Target, a bacterial AbiEi antitoxin C-terminal domain-containing protein: MAKFIPYTFTKKEVIGYFKNDKQYENWIAGQVRSKKIVKVRNGLYVQVDVSGYPLTTKFELATKIAEDACVCYHSAFEYFGVANQVFNTVTVGSKKRFNDFTFDDIDYVRKPLKYDVQIMNIVTAAVRVTSLERTVVDCLDDIDAGGGIDEVLNVLDQIRVLDETKLLETLKAYDSVFLYQKAGYLLEYFKDKFMLTDSFFEECKSKLTNQIKYFLQDEYKEIEFNSKWKLMAPKNLKSRLNGGY

Starting binder, a 93-residue minibinder: STLIVLPEAKKDGDKIIIVARGTPADKSPDESIIQTFVAERQAPGRYHLDGTLPLPDGDKLDFDVRIDGKQVTVTIEDPQLRFVLDQAHNRLV

Computed backbone of the complex, before any changes:
Amino acid sequence: MAKFIPYTFTKKEVIGYFKNDKQYENWIAGQVRSKKIVKVRNGLYVQVDVSGYPLTTKFELATKIAEDACVCYHSAFEYFGVANQVFNTVTVGSKKRFNDFTFDDIDYVRKPLKYDVQIMNIVTAAVRVTSLERTVVDCLDDIDAGGGIDEVLNVLDQIRVLDETKLLETLKAYDSVFLYQKAGYLLEYFKDKFMLTDSFFEECKSKLTNQIKYFLQDEYKEIEFNSKWKLMAPKNLKSRLNGGY
Amino acid sequence: STLIVLPEAKKDGDKIIIVARGTPADKSPDESIIQTFVAERQAPGRYHLDGTLPLPDGDKLDFDVRIDGKQVTVTIEDPQLRFVLDQAHNRLV
Repeated sequence: MAKFIPYTFTKKEVIGYFKNDKQYENWIAGQVRSKKIVKVRNGLYVQVDVSGYPLTTKFELATKIAEDACVCYHSAFEYFGVANQVFNTVTVGSKKRFNDFTFDDIDYVRKPLKYDVQIMNIVTAAVRVTSLERTVVDCLDDIDAGGGIDEVLNVLDQIRVLDETKLLETLKAYDSVFLYQKAGYLLEYFKDKFMLTDSFFEECKSKLTNQIKYFLQDEYKEIEFNSKWKLMAPKNLKSRLNGGY
Repeated sequence: STLIVLPEAKKDGDKIIIVARGTPADKSPDESIIQTFVAERQAPGRYHLDGTLPLPDGDKLDFDVRIDGKQVTVTIEDPQLRFVLDQAHNRLV
């Protein structure tokens, strides 16, 4: 019988092709010695071409780090082609603990995966990745993990379509008053672009309390209050949003 | 008895070339068998390959690969082979 090995594989995925662990260990050692396969970490391997370059993508490799691993935050924007910057870091969401590591000059960094909502399994790419809608909400929750506010704004300019039902589904999974505040405030500037309805913003508004929050945690000399969303935001941020069309 | 296959694919002009390195699970890498298959272009974005992979113990595996735009159809029910062909196709398109 014939068994085909993927470009990126785990021992767990392929051990069943072998008579026993010893046969596998002899086989994998031979492949590593012949430089057809490179060990990334315990139980994770990548095929290489004749020049020694990995045959994988960084997103495929990230997906194989753990059974529930997914590409998330800014790395998901990179995957969908809407990022303005490309980093040498891939953010990997998982409920399983693993140490951060470097392979082929890319840093793979774990971020706790709190919610299972809108994680896509793209079979043709062998990538698990958060949807664009989930990714936008995730990066509003952690703006630094989205590449910072300027990158998040640039990404929103690059995105053509966001589904408001998927946005709300993610916001409901978080169930965070502050996140409803941030999403309502920021996405209102993109209301016409994404064709977000009044119902979307009414739903976000309905979750608010009387608690006033800062939109960004950075120190600013000039701050203004948005009474609708109960947010203190930097004046220069408002100027960027008004000019970002 | 089990042949472990490490496939590669690349575009070469009007053809997709698939190279399969087969190593029996109980053998050294030095005993690998290299098979080359060619998917011929039938029309823009359409390729076809009908091939045979020799197996240990004198058996053989017949297979058919058809590529039409973004669709890849393979008669072998192996998800890893499908993935590799999809990746090669997406990189070449």

The site centers on the target's N-terminal strand, M1 to I5, which pairs with the binder's first strand through backbone hydrogen bonds. Target Y17, F18, W27, K36, I37 and Q47 flank this pairing, while the binder's helix lies across target F4 and Y7 and reaches T124. All structures and effects here are computed, by comparing predicted interfaces, and none is measured.

The first step combines L6F and D86N. Binder L6, on the first strand, rests against target I37 and Q47, while D86 in the helix only grazes target T124. The result is a large predicted loss, with no reliable placement of the binder. A phenyl ring may be too bulky at position 6, though the two mutations cannot be separated.

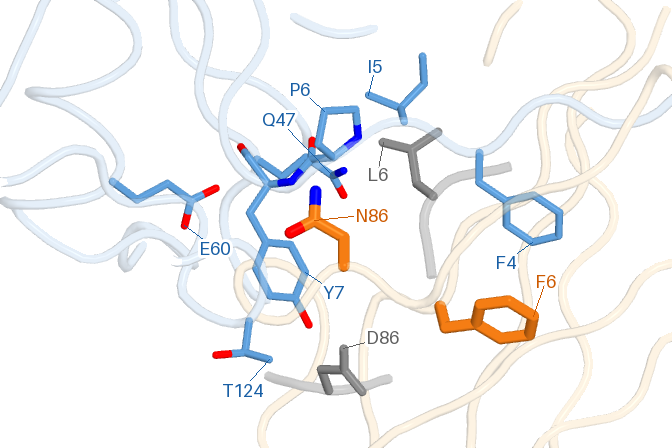
L6F and D86N near target I5, Q47 and T124, with old side chains gray, new ones orange and target residues blue, as in all close-ups. These views use one predicted model apiece and draw its polar contacts as dashes; the text counts only contacts that most of the models share.

Next come V5L, T23Y, D78Q and Q87M. Binder V5 pairs with target K3 and I5 and, like D78, touches target F4. T23 skims target W27 and Q31, and Q87 skims Y7, T124 and A125. The calculation disfavors this variant and finds no dependable pose. Tyrosine might crowd the space around position 23, but any of the four could be responsible.

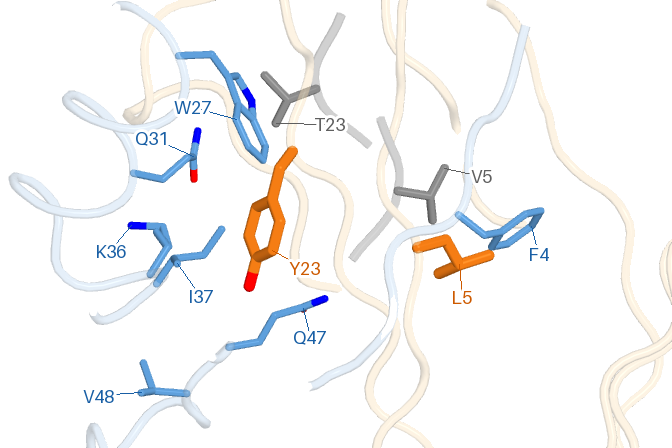
V5L and T23Y with target F4, W27 and Q31.

L6M, A25K and L55W alter binder residues that touch target I37 and Q47, F18, and M1 and A2, respectively. By the model, this design is much less likely to bind, and its position is uncertain. A charge beside target F18 or a large ring at the strand's tip could each be hard to accommodate, as could the reshaped position 6.

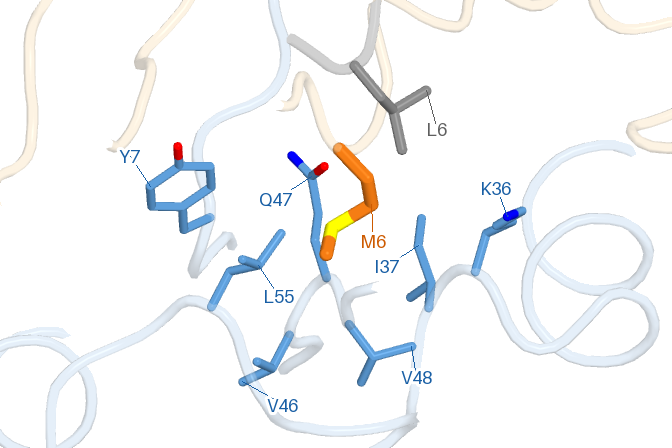
L6M with target K36, I37 and Q47.

The fourth step makes P7I, S32D and L55M. Binder P7 contacts target F4, loop residue S32 has no steady partner, and L55 covers target M1 and A2. This brings a predicted gain, and the variant becomes the current lead. I7 and M55 keep those contacts, D32 brushes target Q31, and binder T23 now hydrogen-bonds to target W27. Isoleucine suits a strand better than proline, which plausibly steadies the pairing, although P7I is not tested alone.

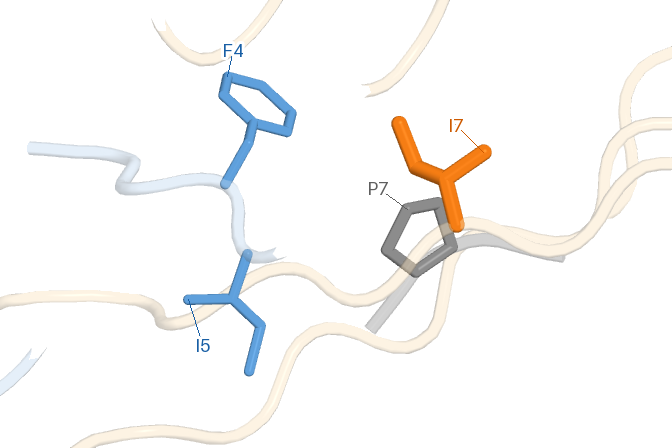
P7I with target F4 and I5.

R21D and L61I follow. On the binder's second strand, R21 hydrogen-bonds to target Q31 and lies against K36, while L61 touches target F4. The calculation favors the pair, and both are carried forward. D21 forms a salt bridge with target K36, whereas I61 only grazes target M1 and A2. Turning two neighboring positive charges into an opposite pair is the likeliest explanation, even though binder T23 loses its bond to W27.

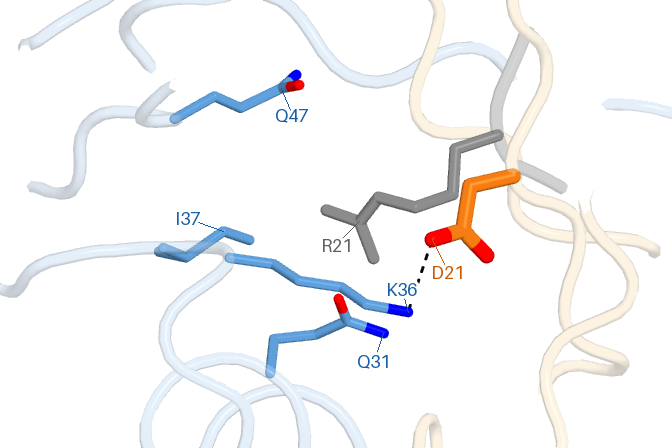
R21D with target Q31 and K36.

In I76T and N90H, the first binder residue makes glancing contact with target F4 and the second has no steady contact. The design is more likely to bind, by the model, and takes over as the current lead. T76 sits clear of the target, H90 meets target T124, and binder L53 and I61 settle against F4. The histidine ring may extend the helix's footprint, but the repacking could matter as much.

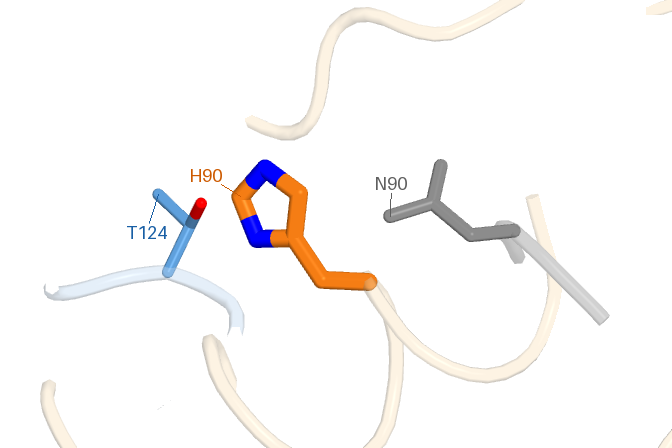
N90H with target T124.

The seventh step brings E8Q, D50S, P54T and T73D. Of these binder residues, only E8 has a steady contact, with target L55. Another predicted gain follows, and all four join the current lead. Q8 keeps L55, adds target Y7, and hydrogen-bonds to target Q47 and the V48 backbone. The other three remain off the interface. An amide can donate hydrogen bonds that a carboxylate cannot, which may help, though indirect effects of the others are possible.

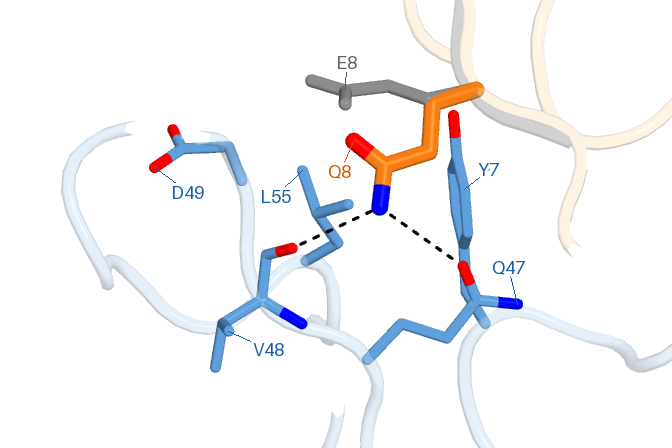
E8Q with target Y7, Q47, V48 and L55.

L6I, L81H and F83I come next. Binder L6 now nestles among target I5, K36, I37 and Q47, while L81 and F83 in the helix touch target F4 and P6. The calculation strongly disfavors the set, leaving the pose unresolved. Branching close to the backbone may fit poorly at position 6, and histidine puts polarity beside the nonpolar F4 ring.

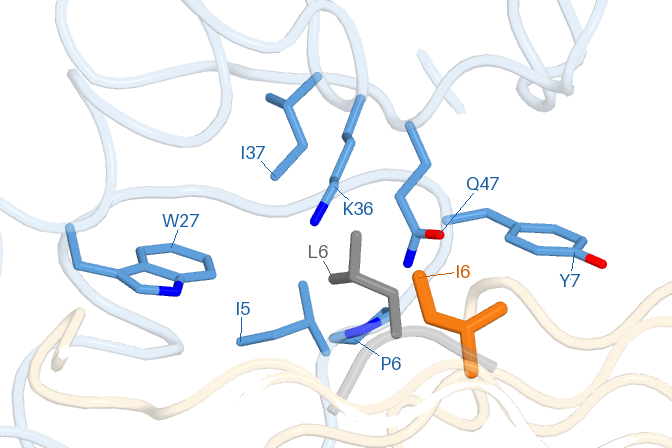
L6I with target I5, K36, I37 and Q47.

The ninth step tries S1M, K27L and Q87M. Binder S1 brushes target M1, and K27 bonds to the target N26 backbone near the like-charged R33. Q87 hydrogen-bonds to target E60 and the Y7 backbone. Predicted binding is essentially unchanged, so the current lead stays. The new N-terminal methionine pairs with target M1, L27 touches target N26 and W27, and M87 shifts to target A126. Nonpolar contacts may offset the lost hydrogen bonds.

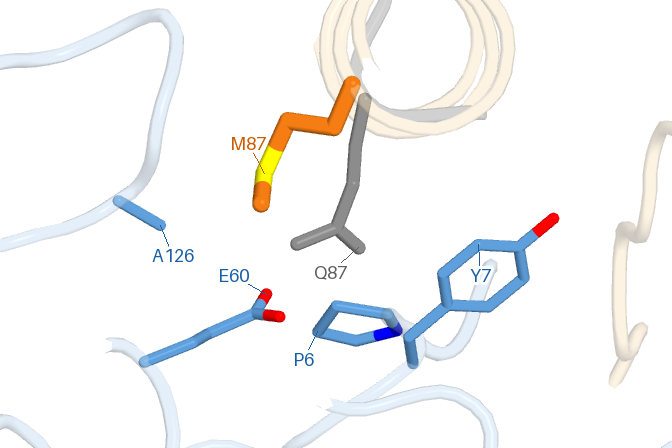
Q87M with target Y7, E60 and A126.

S1Y, V5D, Q8H and K27Y then change the binder's contacts with target M1, with the K3 to I5 stretch, with Y7, Q47, V48 and L55, and with N26, in that order. The predicted loss is large, and the model cannot place the binder with confidence. V5D is a natural suspect, since aspartate favors strands poorly and would put a charge against target F4.

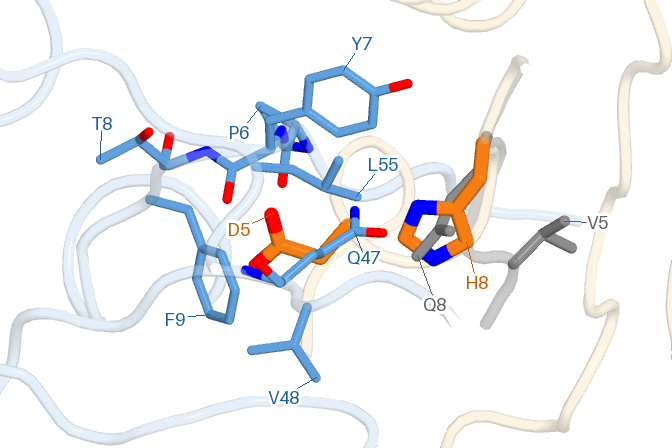
Q8H and V5D with target Y7, Q47 and L55.

The next mutations are L3Y, Q8E, K27G and H90R. Binder L3 pairs with target M1 and K3, Q8 bonds to Q47 and V48, K27 to N26, and H90 touches T124. The calculation shows no real preference, and none is kept. Y3 preserves the backbone pairing, E8 loses its hydrogen bonds and sits near the like-charged target D49, G27 lets go, and R90 only skims T124. New backbone bonds from binder S1 and I7 may compensate, but Q8's bonds appear dispensable in this combination.

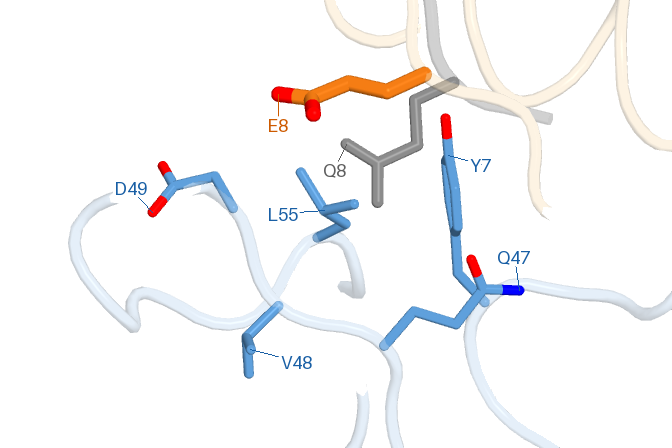
Q8E with target Q47, D49 and L55.

L3Y and K27G return with M55D and Q80E. Besides the L3 and K27 contacts just described, binder M55 touches target A2, and Q80 lies against target F4 and Y17, bonding to the F4 backbone. The model rates binding about as likely as for the current lead, which stands. Y3 and G27 behave as before, D55 bonds to the target M1 backbone, and E80 adds a salt bridge to target K3 and a hydrogen bond to Y17. The cost of shedding water from these charges may cancel their benefit.

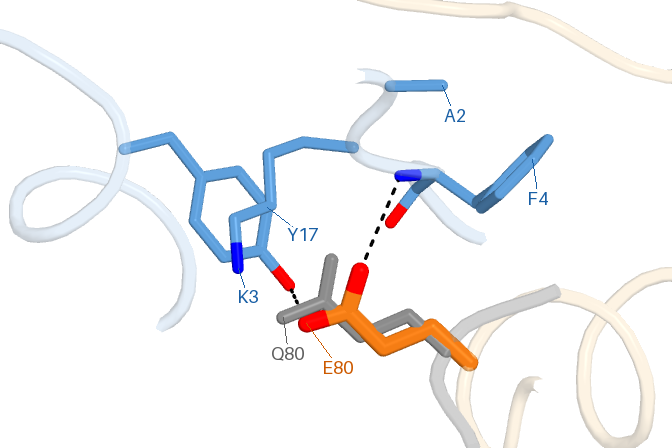
Q80E with target K3, F4 and Y17.

The thirteenth step pairs D57G with L81P. Binder D57, in a loop, grazes target M1, and L81 leans on target F4. This variant is far less likely to bind, by the model. G57 makes no steady contact and P81 still touches F4, but binder L53 leaves that ring and T23 loses its bond to target W27. Proline may distort the helix and loosen the packing around F4.

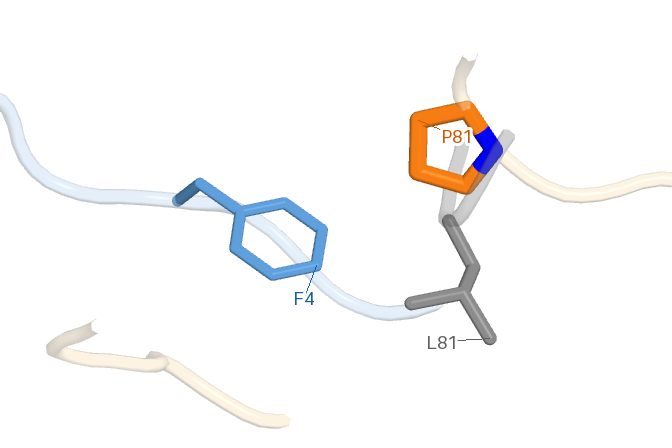
L81P with target F4.

I61E and Q87E replace a binder residue that contacts target F4 and one that bonds to target Y7 and E60. The outcome is a large predicted loss. The binder shifts, and neither glutamate holds a steady contact. One probably brings charge into the nonpolar cluster around F4, while the other may be repelled by E60.

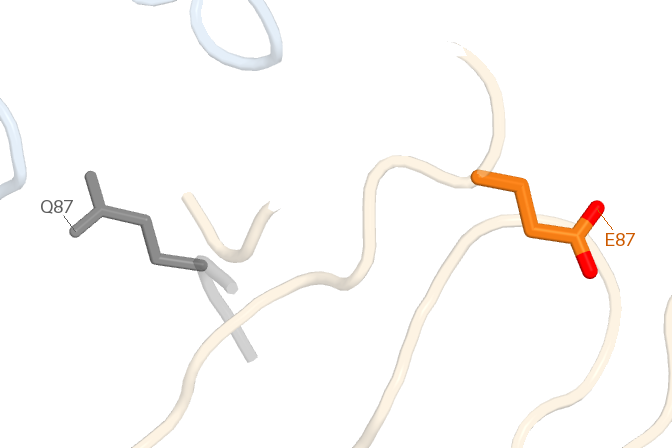
Q87E, with no target residue close enough to be drawn.

V5L, D32E and L81F follow. Binder V5 and L81 both touch target F4, and D32 by now forms a salt bridge with target K36. There is neither a predicted gain nor a loss, and the current lead is retained. All three keep these contacts, with L5 also reaching target A2. Conserving each side chain's character seems sufficient, and V5L alone is unlikely to explain the second step's result.

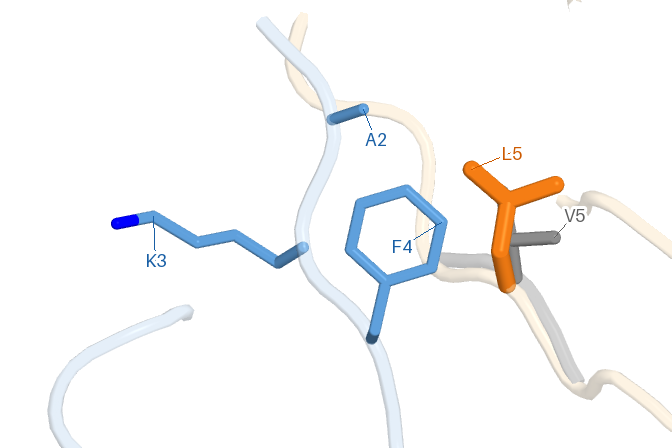
V5L with target A2, K3 and F4.

In A9Q and M55Q, binder A9 has a backbone bond to target Y7, and M55 rests on target A2. The pair is strongly disfavored by the calculation. Q9 merely brushes Y7, Q55 keeps A2 and bonds to its backbone, and binder Q8 loses its bond to target Q47. Since position 55 accepted aspartate earlier, the larger side chain at position 9 is the likelier cause.

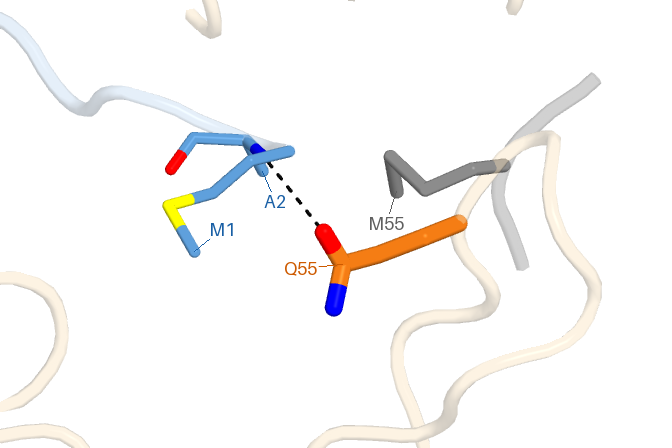
M55Q with target M1 and A2.

The seventeenth step makes L6V, K27E, M55E and Q87Y, at binder positions facing target I5 and I37, N26, A2, and Y7 and E60. Binding becomes much less likely, by the model, and no trustworthy pose emerges. Valine may underfill the space at position 6. Every replacement of L6 has accompanied a large predicted loss, though always alongside other mutations.

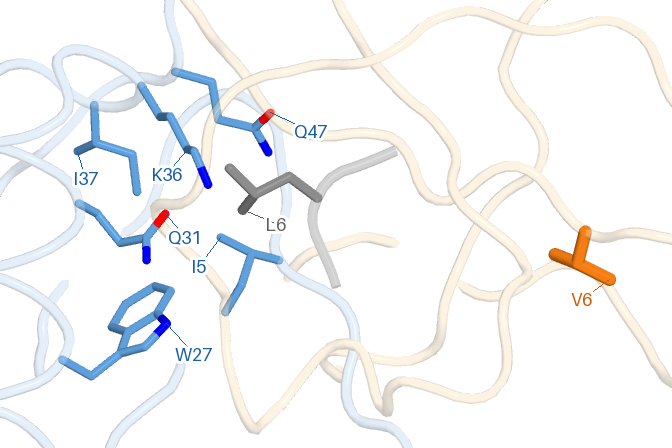
L6V with target I5, K36, I37 and Q47.

L3Y and Q80E are then tried as a pair, where binder L3 bonds to the target M1 and K3 backbone and Q80 contacts target F4 and Y17. The prediction is level with the current lead, and neither is adopted. Y3 keeps the pairing, and E80 again adds bonds to target K3 and Y17. Extra polar contacts here apparently bring no net benefit.

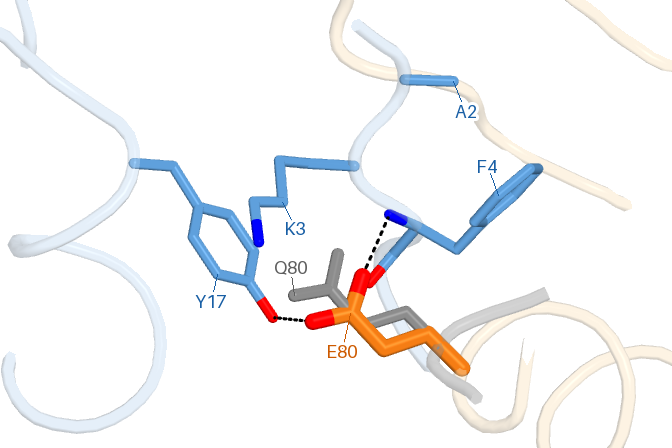
Q80E with target K3, F4 and Y17.

The best design overall is the lead from the seventh step, carrying P7I, E8Q, R21D, S32D, D50S, P54T, L55M, L61I, T73D, I76T and N90H. It shows a large predicted gain over the start, with a confidently modelled interface.

Final binder: STLIVLIQAKKDGDKIIIVADGTPADKSPDEDIIQTFVAERQAPGRYHLSGTLTMPDGDKIDFDVRIDGKQVDVTTEDPQLRFVLDQAHHRLV

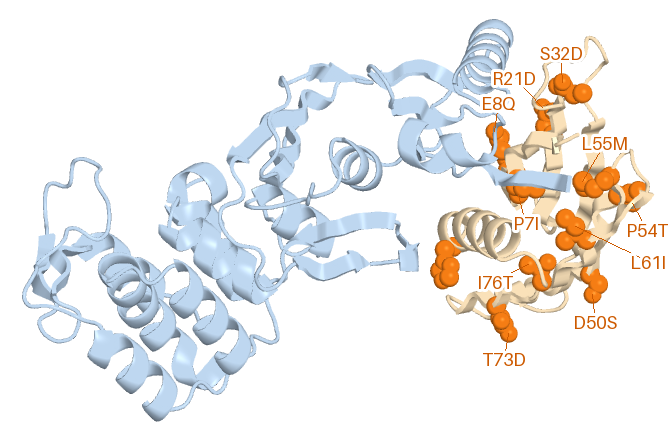
The final complex, with the target pale blue, the binder pale orange and side chains that differ from the start as orange spheres.

The predictions favor a binder that pairs its first strand with the target's N-terminal strand and surrounds target F4 with nonpolar side chains at binder positions 5, 7, 53, 61 and 81. Binder I4 fills the space by target Y17, F18 and W27, leucine appears preferred at 6, and alanine at 9. Acidic residues at binder 21 and 32 complement target K36. Along the helix, Q87 and R91 engage target Y7 and E60, although methionine can serve at 87. Binder Q8 and H90 arrive with predicted gains but seem replaceable, and positions 3 and 27 tolerate some variety.

The calculations argue against charged or polar residues at binder 5, 61 and 81, proline at 81, an acid at 87 facing target E60, and reshaping positions 6 or 9. Because every step changes several residues, these preferences remain inferences.